# Antibody Fv mutations against a DUF952 protein

The target is a DUF952 domain-containing protein from Anaerolineae.

Target sequence: MNIYHIVTAGTWREALEYGTYNADTLKNEGFIHCCTLTQIAGVKEMWFKGISDLLQLEIDPQLLSSDLKYEDSHQTGELFPHIYGPLNLDAVIKVTVCE

Starting Fv (heavy chain H: and light chain L:, each numbered sequentially): VH: QVQLQQSDAELVKPGASVKISCKASGYTFTDYIMHWVKQKPEQGLEWIGYIVPILDFTKYNEKFKGKATLTADKSSSTAYMQLNSLTSEDSAVYFCKMHGHGYWGQGTTLTVSS VL: DIVMTQSQKFMSTSLGNRVSVTCKASQNKKIYVAWFQQKPGQSPKTLIYSTSYRFSGVPDRFTGSGSGTDFTLTINNVQSEDLAEYFCQQSQGLPETFGGGTKLEIK

Predicted structure:
Amino acid sequence: MNIYHIVTAGTWREALEYGTYNADTLKNEGFIHCCTLTQIAGVKEMWFKGISDLLQLEIDPQLLSSDLKYEDSHQTGELFPHIYGPLNLDAVIKVTVCE
Amino acid sequence: QVQLQQSDAELVKPGASVKISCKASGYTFTDYIMHWVKQKPEQGLEWIGYIVPILDFTKYNEKFKGKATLTADKSSSTAYMQLNSLTSEDSAVYFCKMHGHGYWGQGTTLTVSS
Amino acid sequence: DIVMTQSQKFMSTSLGNRVSVTCKASQNKKIYVAWFQQKPGQSPKTLIYSTSYRFSGVPDRFTGSGSGTDFTLTINNVQSEDLAEYFCQQSQGLPETFGGGTKLEIK
Repeated sequence: MNIYHIVTAGTWREALEYGTYNADTLKNEGFIHCCTLTQIAGVKEMWFKGISDLLQLEIDPQLLSSDLKYEDSHQTGELFPHIYGPLNLDAVIKVTVCE
Repeated sequence: QVQLQQSDAELVKPGASVKISCKASGYTFTDYIMHWVKQKPEQGLEWIGYIVPILDFTKYNEKFKGKATLTADKSSSTAYMQLNSLTSEDSAVYFCKMHGHGYWGQGTTLTVSS
Repeated sequence: DIVMTQSQKFMSTSLGNRVSVTCKASQNKKIYVAWFQQKPGQSPKTLIYSTSYRFSGVPDRFTGSGSGTDFTLTINNVQSEDLAEYFCQQSQGLPETFGGGTKLEIK
């Protein structure tokens, strides 16, 4: 099952320049926050409301070079995928505008 | 069905420029990175670079900076590679390749002949 | 640059045999390898991605394996249509790089 990550276009451009995506949460929390397909709408409403210029990254977990764990870090009763390390760009198979 | 249809073979003189096209169909063009690859007979494959159509962003193999220019036309779902200041070393087959799942164009043969 | 080396340029086998095509990376990093098949006069076709996963429509007689710097494409029960050149590729380091190819001949 593919997983998803929401970023601004500016942040994604920086990742493309650098060669990997290193979300700020890697330094602060130790992992990159992702979601499943069914979780996207809730994550967007909760954390990205009123933010424009968003891209949705579709990630194939079989292509990840970093460890993937499903965890409930916000105690919602729901597990979210977390990437423990940099996101290699070849694992990002599709990028769409997040409306 | 995914298809990458490349422009026809080119015969050009040294010093000229050429623009090779790669028209995508069967998927949403702006969703995927497009790669370009060079193949010389008996010399194997070299990665030229990629374009990210949704951002109009390009990344190049250092060997091809100044030689190749990658562009995309989102309205026609077509990626382009322009090769400048052609020499015999540029004679090769050039492929476009869809990121991730590995669909390849049929190749475009470029012959640079004096 | 990460150099991908396919030490055997040519291999010859008979129908029904098992063959292994090897590929060695010049750096001991977390490398995942793709394998491509190129038949004479055709564009490359993806066989294997991420070292061991078959691309859609690829027969299960093609398997990929390896870790560290050493990677293998194994073709079981070789068929006449397997006459081709086989390339490995890494895409974790830029520039992306390909192995030099291994041409498989079928007697």

All structures and outcomes here are model predictions, and none has been tested experimentally.

## H:L55Y + L:Y49F

What happens with H:L55Y in CDR-H2 and L:Y49F in the framework?

Prediction: The variant ranks far lower than the starting design and is dropped. H:L55 originally rests against W12 and R13 on a target helix, while L:Y49 hydrogen-bonds to target Q62. Tyrosine may be too bulky for the first site, and phenylalanine lacks the hydroxyl for the second, but the variant has no reliable pose from which to judge.

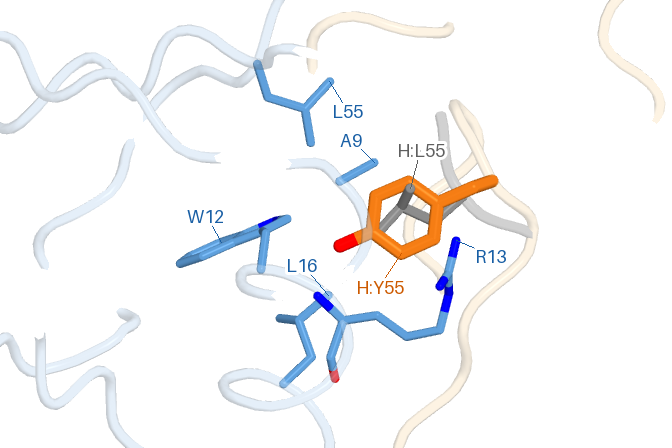
H:L55Y near target W12, R13 and L16, with the old side chain gray, the new one orange and target residues blue. Dashes in these pictures mark polar contacts in a single prediction; the description keeps to bonds found in a majority of the models.

## L:Y32L

How does L:Y32L in CDR-L1 fare?

Prediction: It outperforms the start in silico and becomes the working design. Leucine gives up tyrosine's hydrogen bond to the target L64 backbone, keeps contact with target S65 and adds nonpolar packing on target L63. L:K30 loses its bond to the target S65 backbone, but H:Y50 now engages target L16 and H:K59 forms a salt bridge with target E17, so the benefit may be partly indirect.

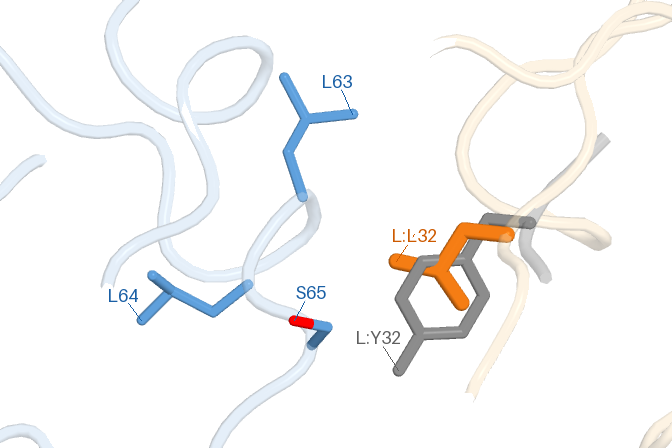
L:Y32L beside target L63, L64 and S65.

## H:Y32H + L:S50K + L:Y53N

What comes of combining H:Y32H in CDR-H1 with L:S50K + L:Y53N in CDR-L2?

Prediction: The loss is large, and the working design stays. Histidine trades tyrosine's packing on target I93 for a hydrogen bond to its backbone. L:K50 adds a bond to the target L64 backbone but leaves target L63, and L:N53 loses the hold tyrosine had on target Q62. The new polar contacts may not repay the lost packing, though no single mutation can be blamed.

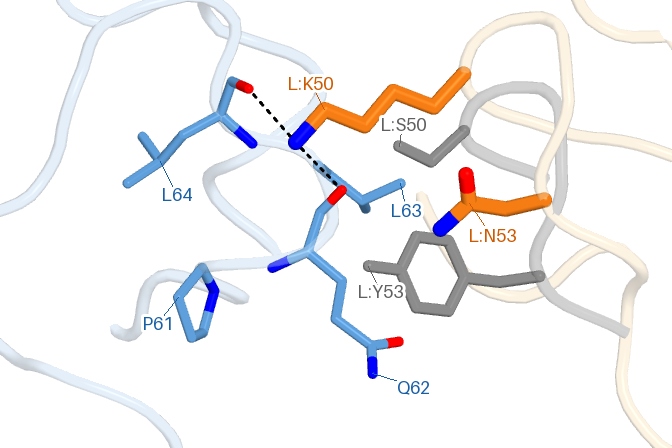
L:S50K + L:Y53N near target Q62, L63 and L64.

## H:I54N

What does H:I54N do in CDR-H2?

Prediction: It makes a far poorer predicted binder and is discarded. Isoleucine lies across target strand residues V95, T96 and V97, whereas asparagine offers only a hydrogen bond to the V95 backbone. The salt bridges from H:D31 to target K94 and from H:K59 to target E17 also vanish. This valine-rich surface appears to need nonpolar cover.

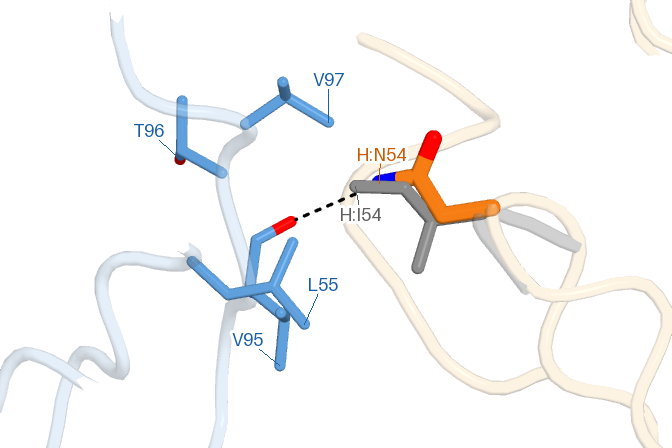
H:I54N against target V95, T96 and V97.

## H:L55F

What is the effect of H:L55F in CDR-H2?

Prediction: The variant underperforms badly in silico and is set aside. Like leucine, phenylalanine touches target W12, R13 and L55, and it also reaches target A9 and L16. However, the backbone hydrogen bond to target R13 disappears, H:Y50 leaves target L16 and H:I54 leaves target V95. The larger ring probably displaces the loop around it.

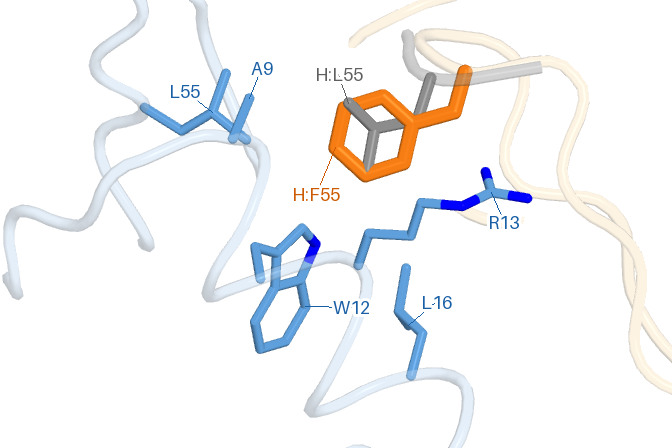
H:L55F among target A9, W12, R13, L16 and L55.

## L:L32Y + L:Y53K + L:P95R

How do L:L32Y, L:Y53K and L:P95R, spread over the three light-chain CDRs, perform together?

Prediction: They give a gain and all enter the working design. The restored L:Y32 again bonds to the target L64 backbone and, like leucine, touches target L63. L:K53 lies against target Q62 as tyrosine did, while neither proline nor arginine at L:95 makes a lasting contact. Elsewhere, H:I54 reaches target L55, and H:K59 exchanges its salt bridge for a bond to the target L16 backbone. Since leucine earlier outranked tyrosine at L:32, the other mutations may be responsible, but neither is isolated.

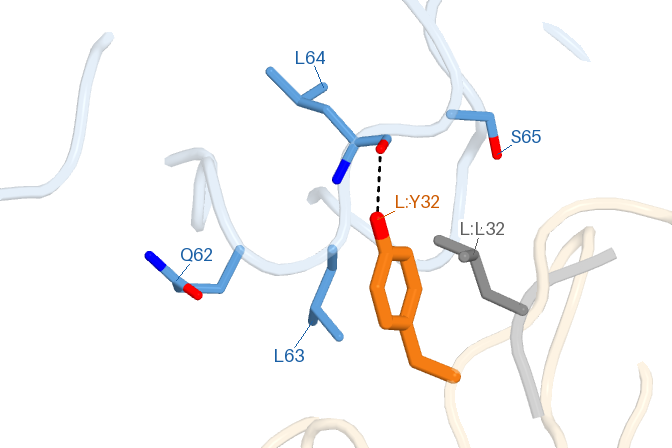
L:L32Y beside target Q62, L63, L64 and S65.

## H:D31H + H:I54Y

What follows from H:D31H in CDR-H1 with H:I54Y in CDR-H2?

Prediction: The pair is predicted to be damaging and is not kept. Histidine preserves the backbone hydrogen bond to target V95 but loses aspartate's salt bridge with target K94. Tyrosine touches only target L55, abandoning the V95–V97 stretch that isoleucine covers, and H:L55 slips off target A9 and R13. Lost charge pairing, poor ring fit or both could explain the result.

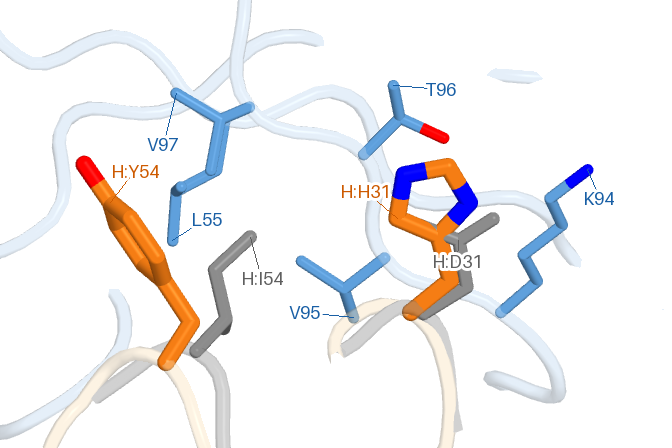
H:D31H + H:I54Y along target L55 and K94–V97.

## L:Y32H + L:S50V

Where does L:Y32H in CDR-L1 plus L:S50V in CDR-L2 rank?

Prediction: It ranks about level with the working design, which is retained. Histidine stays against target L63 but bonds to the backbone of target Q62 instead of L64. Valine packs against target Q62 and L63, which serine only grazes. This patch seems to accept several arrangements, although opposing effects could be cancelling.

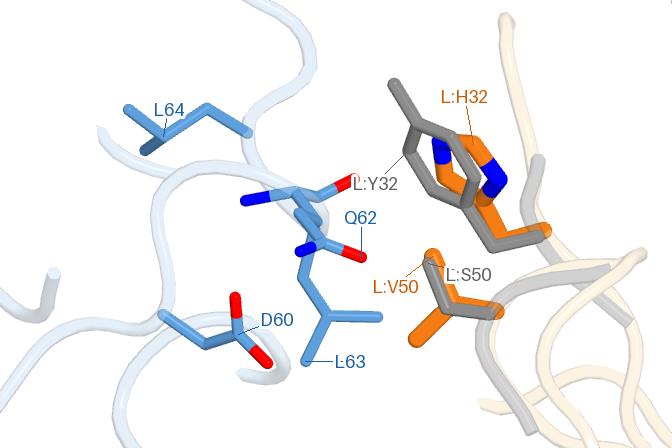
L:Y32H + L:S50V near target Q62, L63 and L64.

## H:V52A + L:L94N

What results from H:V52A in CDR-H2 and L:L94N in CDR-L3?

Prediction: This is a better predicted binder, and both mutations are carried forward. Alanine only brushes target L16, where valine packed. Asparagine keeps leucine's contact with target L89 but not D90, and H:H99 and L:G93 also lose their hydrogen bonds to target D90. These losses do not explain the improvement, and the credit cannot be divided.

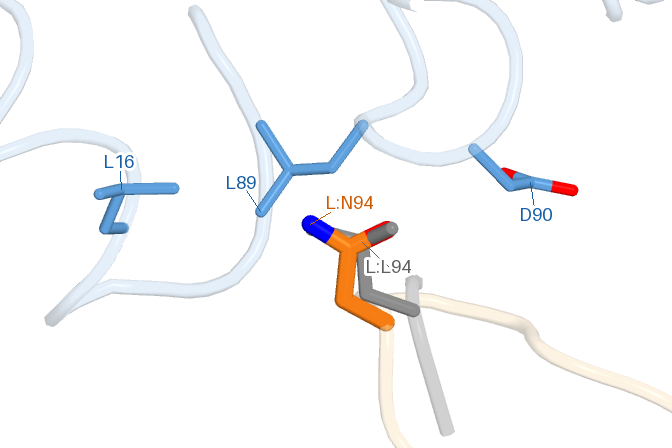
L:L94N with target L16, L89 and D90.

## L:S91T

Does L:S91T in CDR-L3 change the ranking?

Prediction: It is tolerated without a clear gain, so serine stays. Both side chains make only glancing contact with target D90, which probably leaves threonine's extra methyl group little to do.

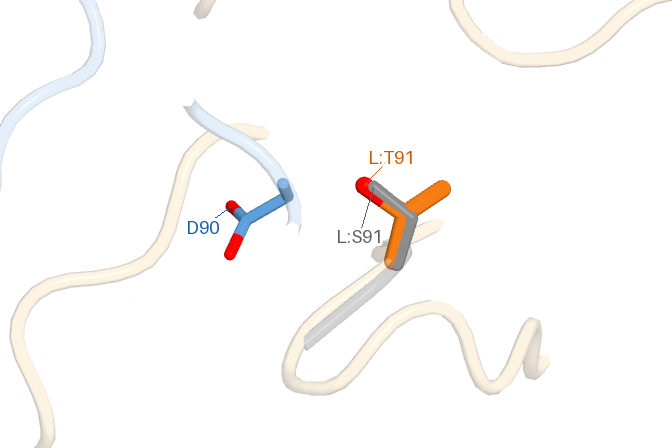
L:S91T near target D90.

## L:K30R

How does L:K30R in CDR-L1 compare?

Prediction: The ranking is essentially unchanged, and lysine remains. Arginine keeps the packing on target S65, adds a hydrogen bond to its backbone and forms a salt bridge with target D67. Competition from water at this loop may limit what such polar contacts are worth.

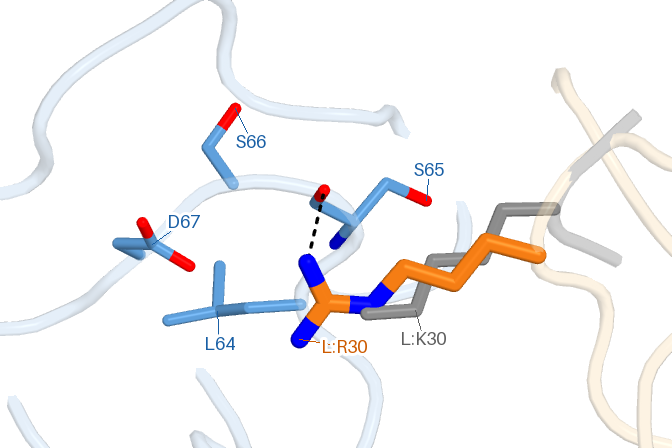
L:K30R beside target S65 and D67.

## H:D31E + L:R95P

What happens when H:D31E in CDR-H1 accompanies L:R95P in CDR-L3?

Prediction: The variant ranks lower and is not adopted. Glutamate reproduces aspartate's contacts, including the salt bridge to target K94, and L:95 has no stable contact with either residue. H:K59 loses its bond to the target E17 backbone and L:N94 leaves target L89, while H:H99 and L:Q92 gain contacts. Proline might reshape CDR-L3, but the longer acid could equally be responsible.

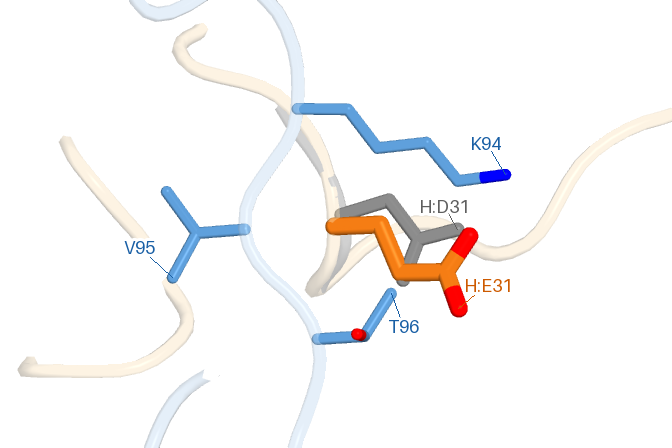
H:D31E against target K94, V95 and T96.

## H:L55Y + L:G93A

What is the outcome of H:L55Y in CDR-H2 with L:G93A in CDR-L3?

Prediction: A large loss results, and the working design stands. Beforehand, H:L55 nestles among target A9, W12, R13 and L55, while L:G93 skims target G19, L89 and D90. The variant cannot be placed confidently on the target. Alanine may contribute, but every variant with an aromatic ring at H:55 falls sharply, suggesting a size limit.

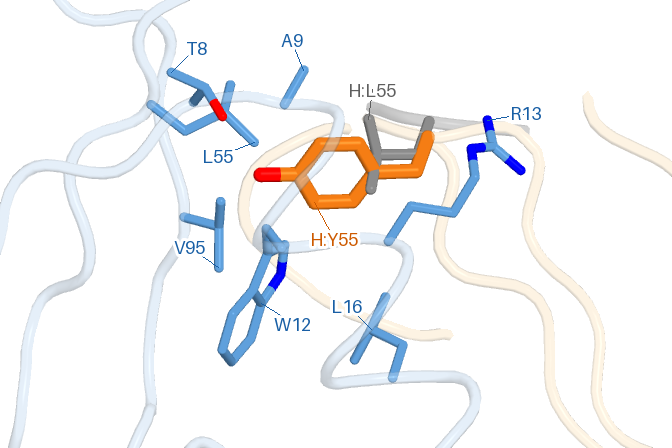
H:L55Y, laid onto the earlier design's pose, near target A9, W12, R13 and L55.

## H:F57Y

What difference does H:F57Y make in CDR-H2?

Prediction: It is roughly neutral, so phenylalanine is kept. Both rings lie on target R13 and L16, and tyrosine replaces packing on target E17 with hydrogen bonds to its side chain and backbone. The shared ring probably does most of the work.

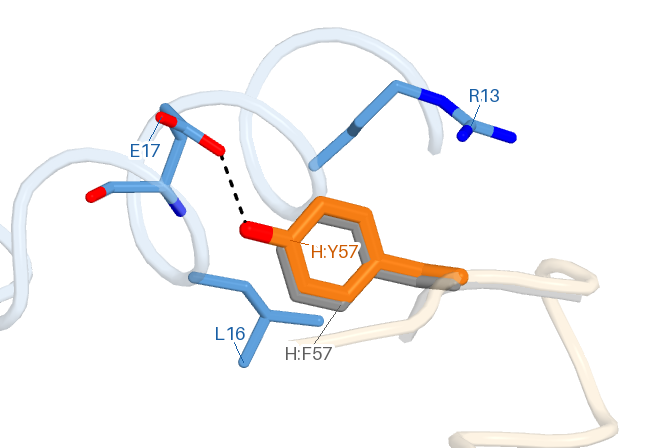
H:F57Y against target R13, L16 and E17.

## H:H101R + L:K53Q

How do H:H101R in CDR-H3 and L:K53Q in CDR-L2 fare?

Prediction: The pair performs much like the working design and is not taken up. Arginine loses histidine's faint contact with target I93. By this stage L:K53 has a salt bridge to target D60 and a hydrogen bond to target Q62, whereas glutamine merely grazes Q62. Those interactions seem dispensable, unless the other mutation compensates.

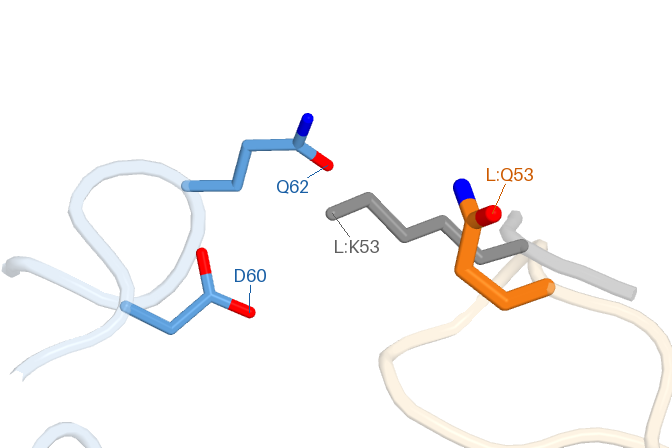
L:K53Q near target D60 and Q62.

## The final design

The best design overall carries H:V52A + L:Y53K + L:L94N + L:P95R. It is a far better predicted binder than the start, with a confidently modelled interface.

Final sequence: VH: QVQLQQSDAELVKPGASVKISCKASGYTFTDYIMHWVKQKPEQGLEWIGYIAPILDFTKYNEKFKGKATLTADKSSSTAYMQLNSLTSEDSAVYFCKMHGHGYWGQGTTLTVSS VL: DIVMTQSQKFMSTSLGNRVSVTCKASQNKKIYVAWFQQKPGQSPKTLIYSTSKRFSGVPDRFTGSGSGTDFTLTINNVQSEDLAEYFCQQSQGNRETFGGGTKLEIK

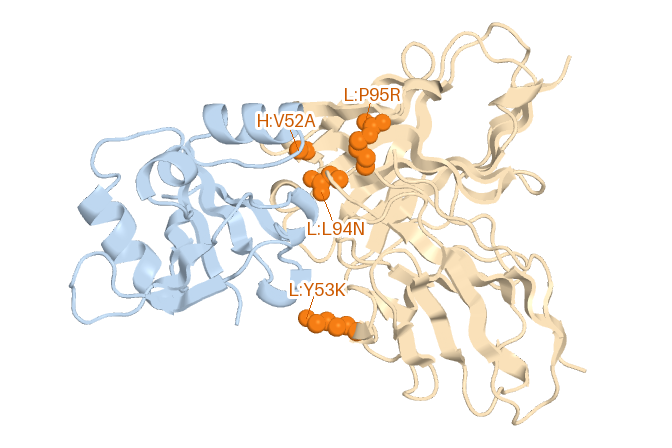
The whole final complex, with the target pale blue, the binder pale orange and side chains that differ from the start as orange spheres.

## What this target wants from a binder

The predictions favor branched aliphatic side chains in CDR-H2: isoleucine at H:54 over target L55 and V95–V97, and leucine at H:55 against target A9, W12, R13 and L55. Next to them, phenylalanine or tyrosine at H:57 covers target R13 and L16, and H:K59 bonds to the helix backbone. In CDR-H1, they favor keeping H:D31 paired with target K94 and H:Y32 on target I93, although these are changed only in combinations.

The light chain appears more permissive. Tyrosine, leucine and histidine at L:32 all appear in well-ranked variants, each touching target L63. L:K53 and L:R95 arrive in one favorable combination, and H:A52 and L:N94 in another, with their individual contributions unresolved.

The predictions argue against aromatic rings at H:55, and against asparagine and probably tyrosine at H:54. Extra hydrogen bonds or salt bridges from L:30 or H:57 bring no clear predicted gain, so preserving the CDR-H2 fit comes first.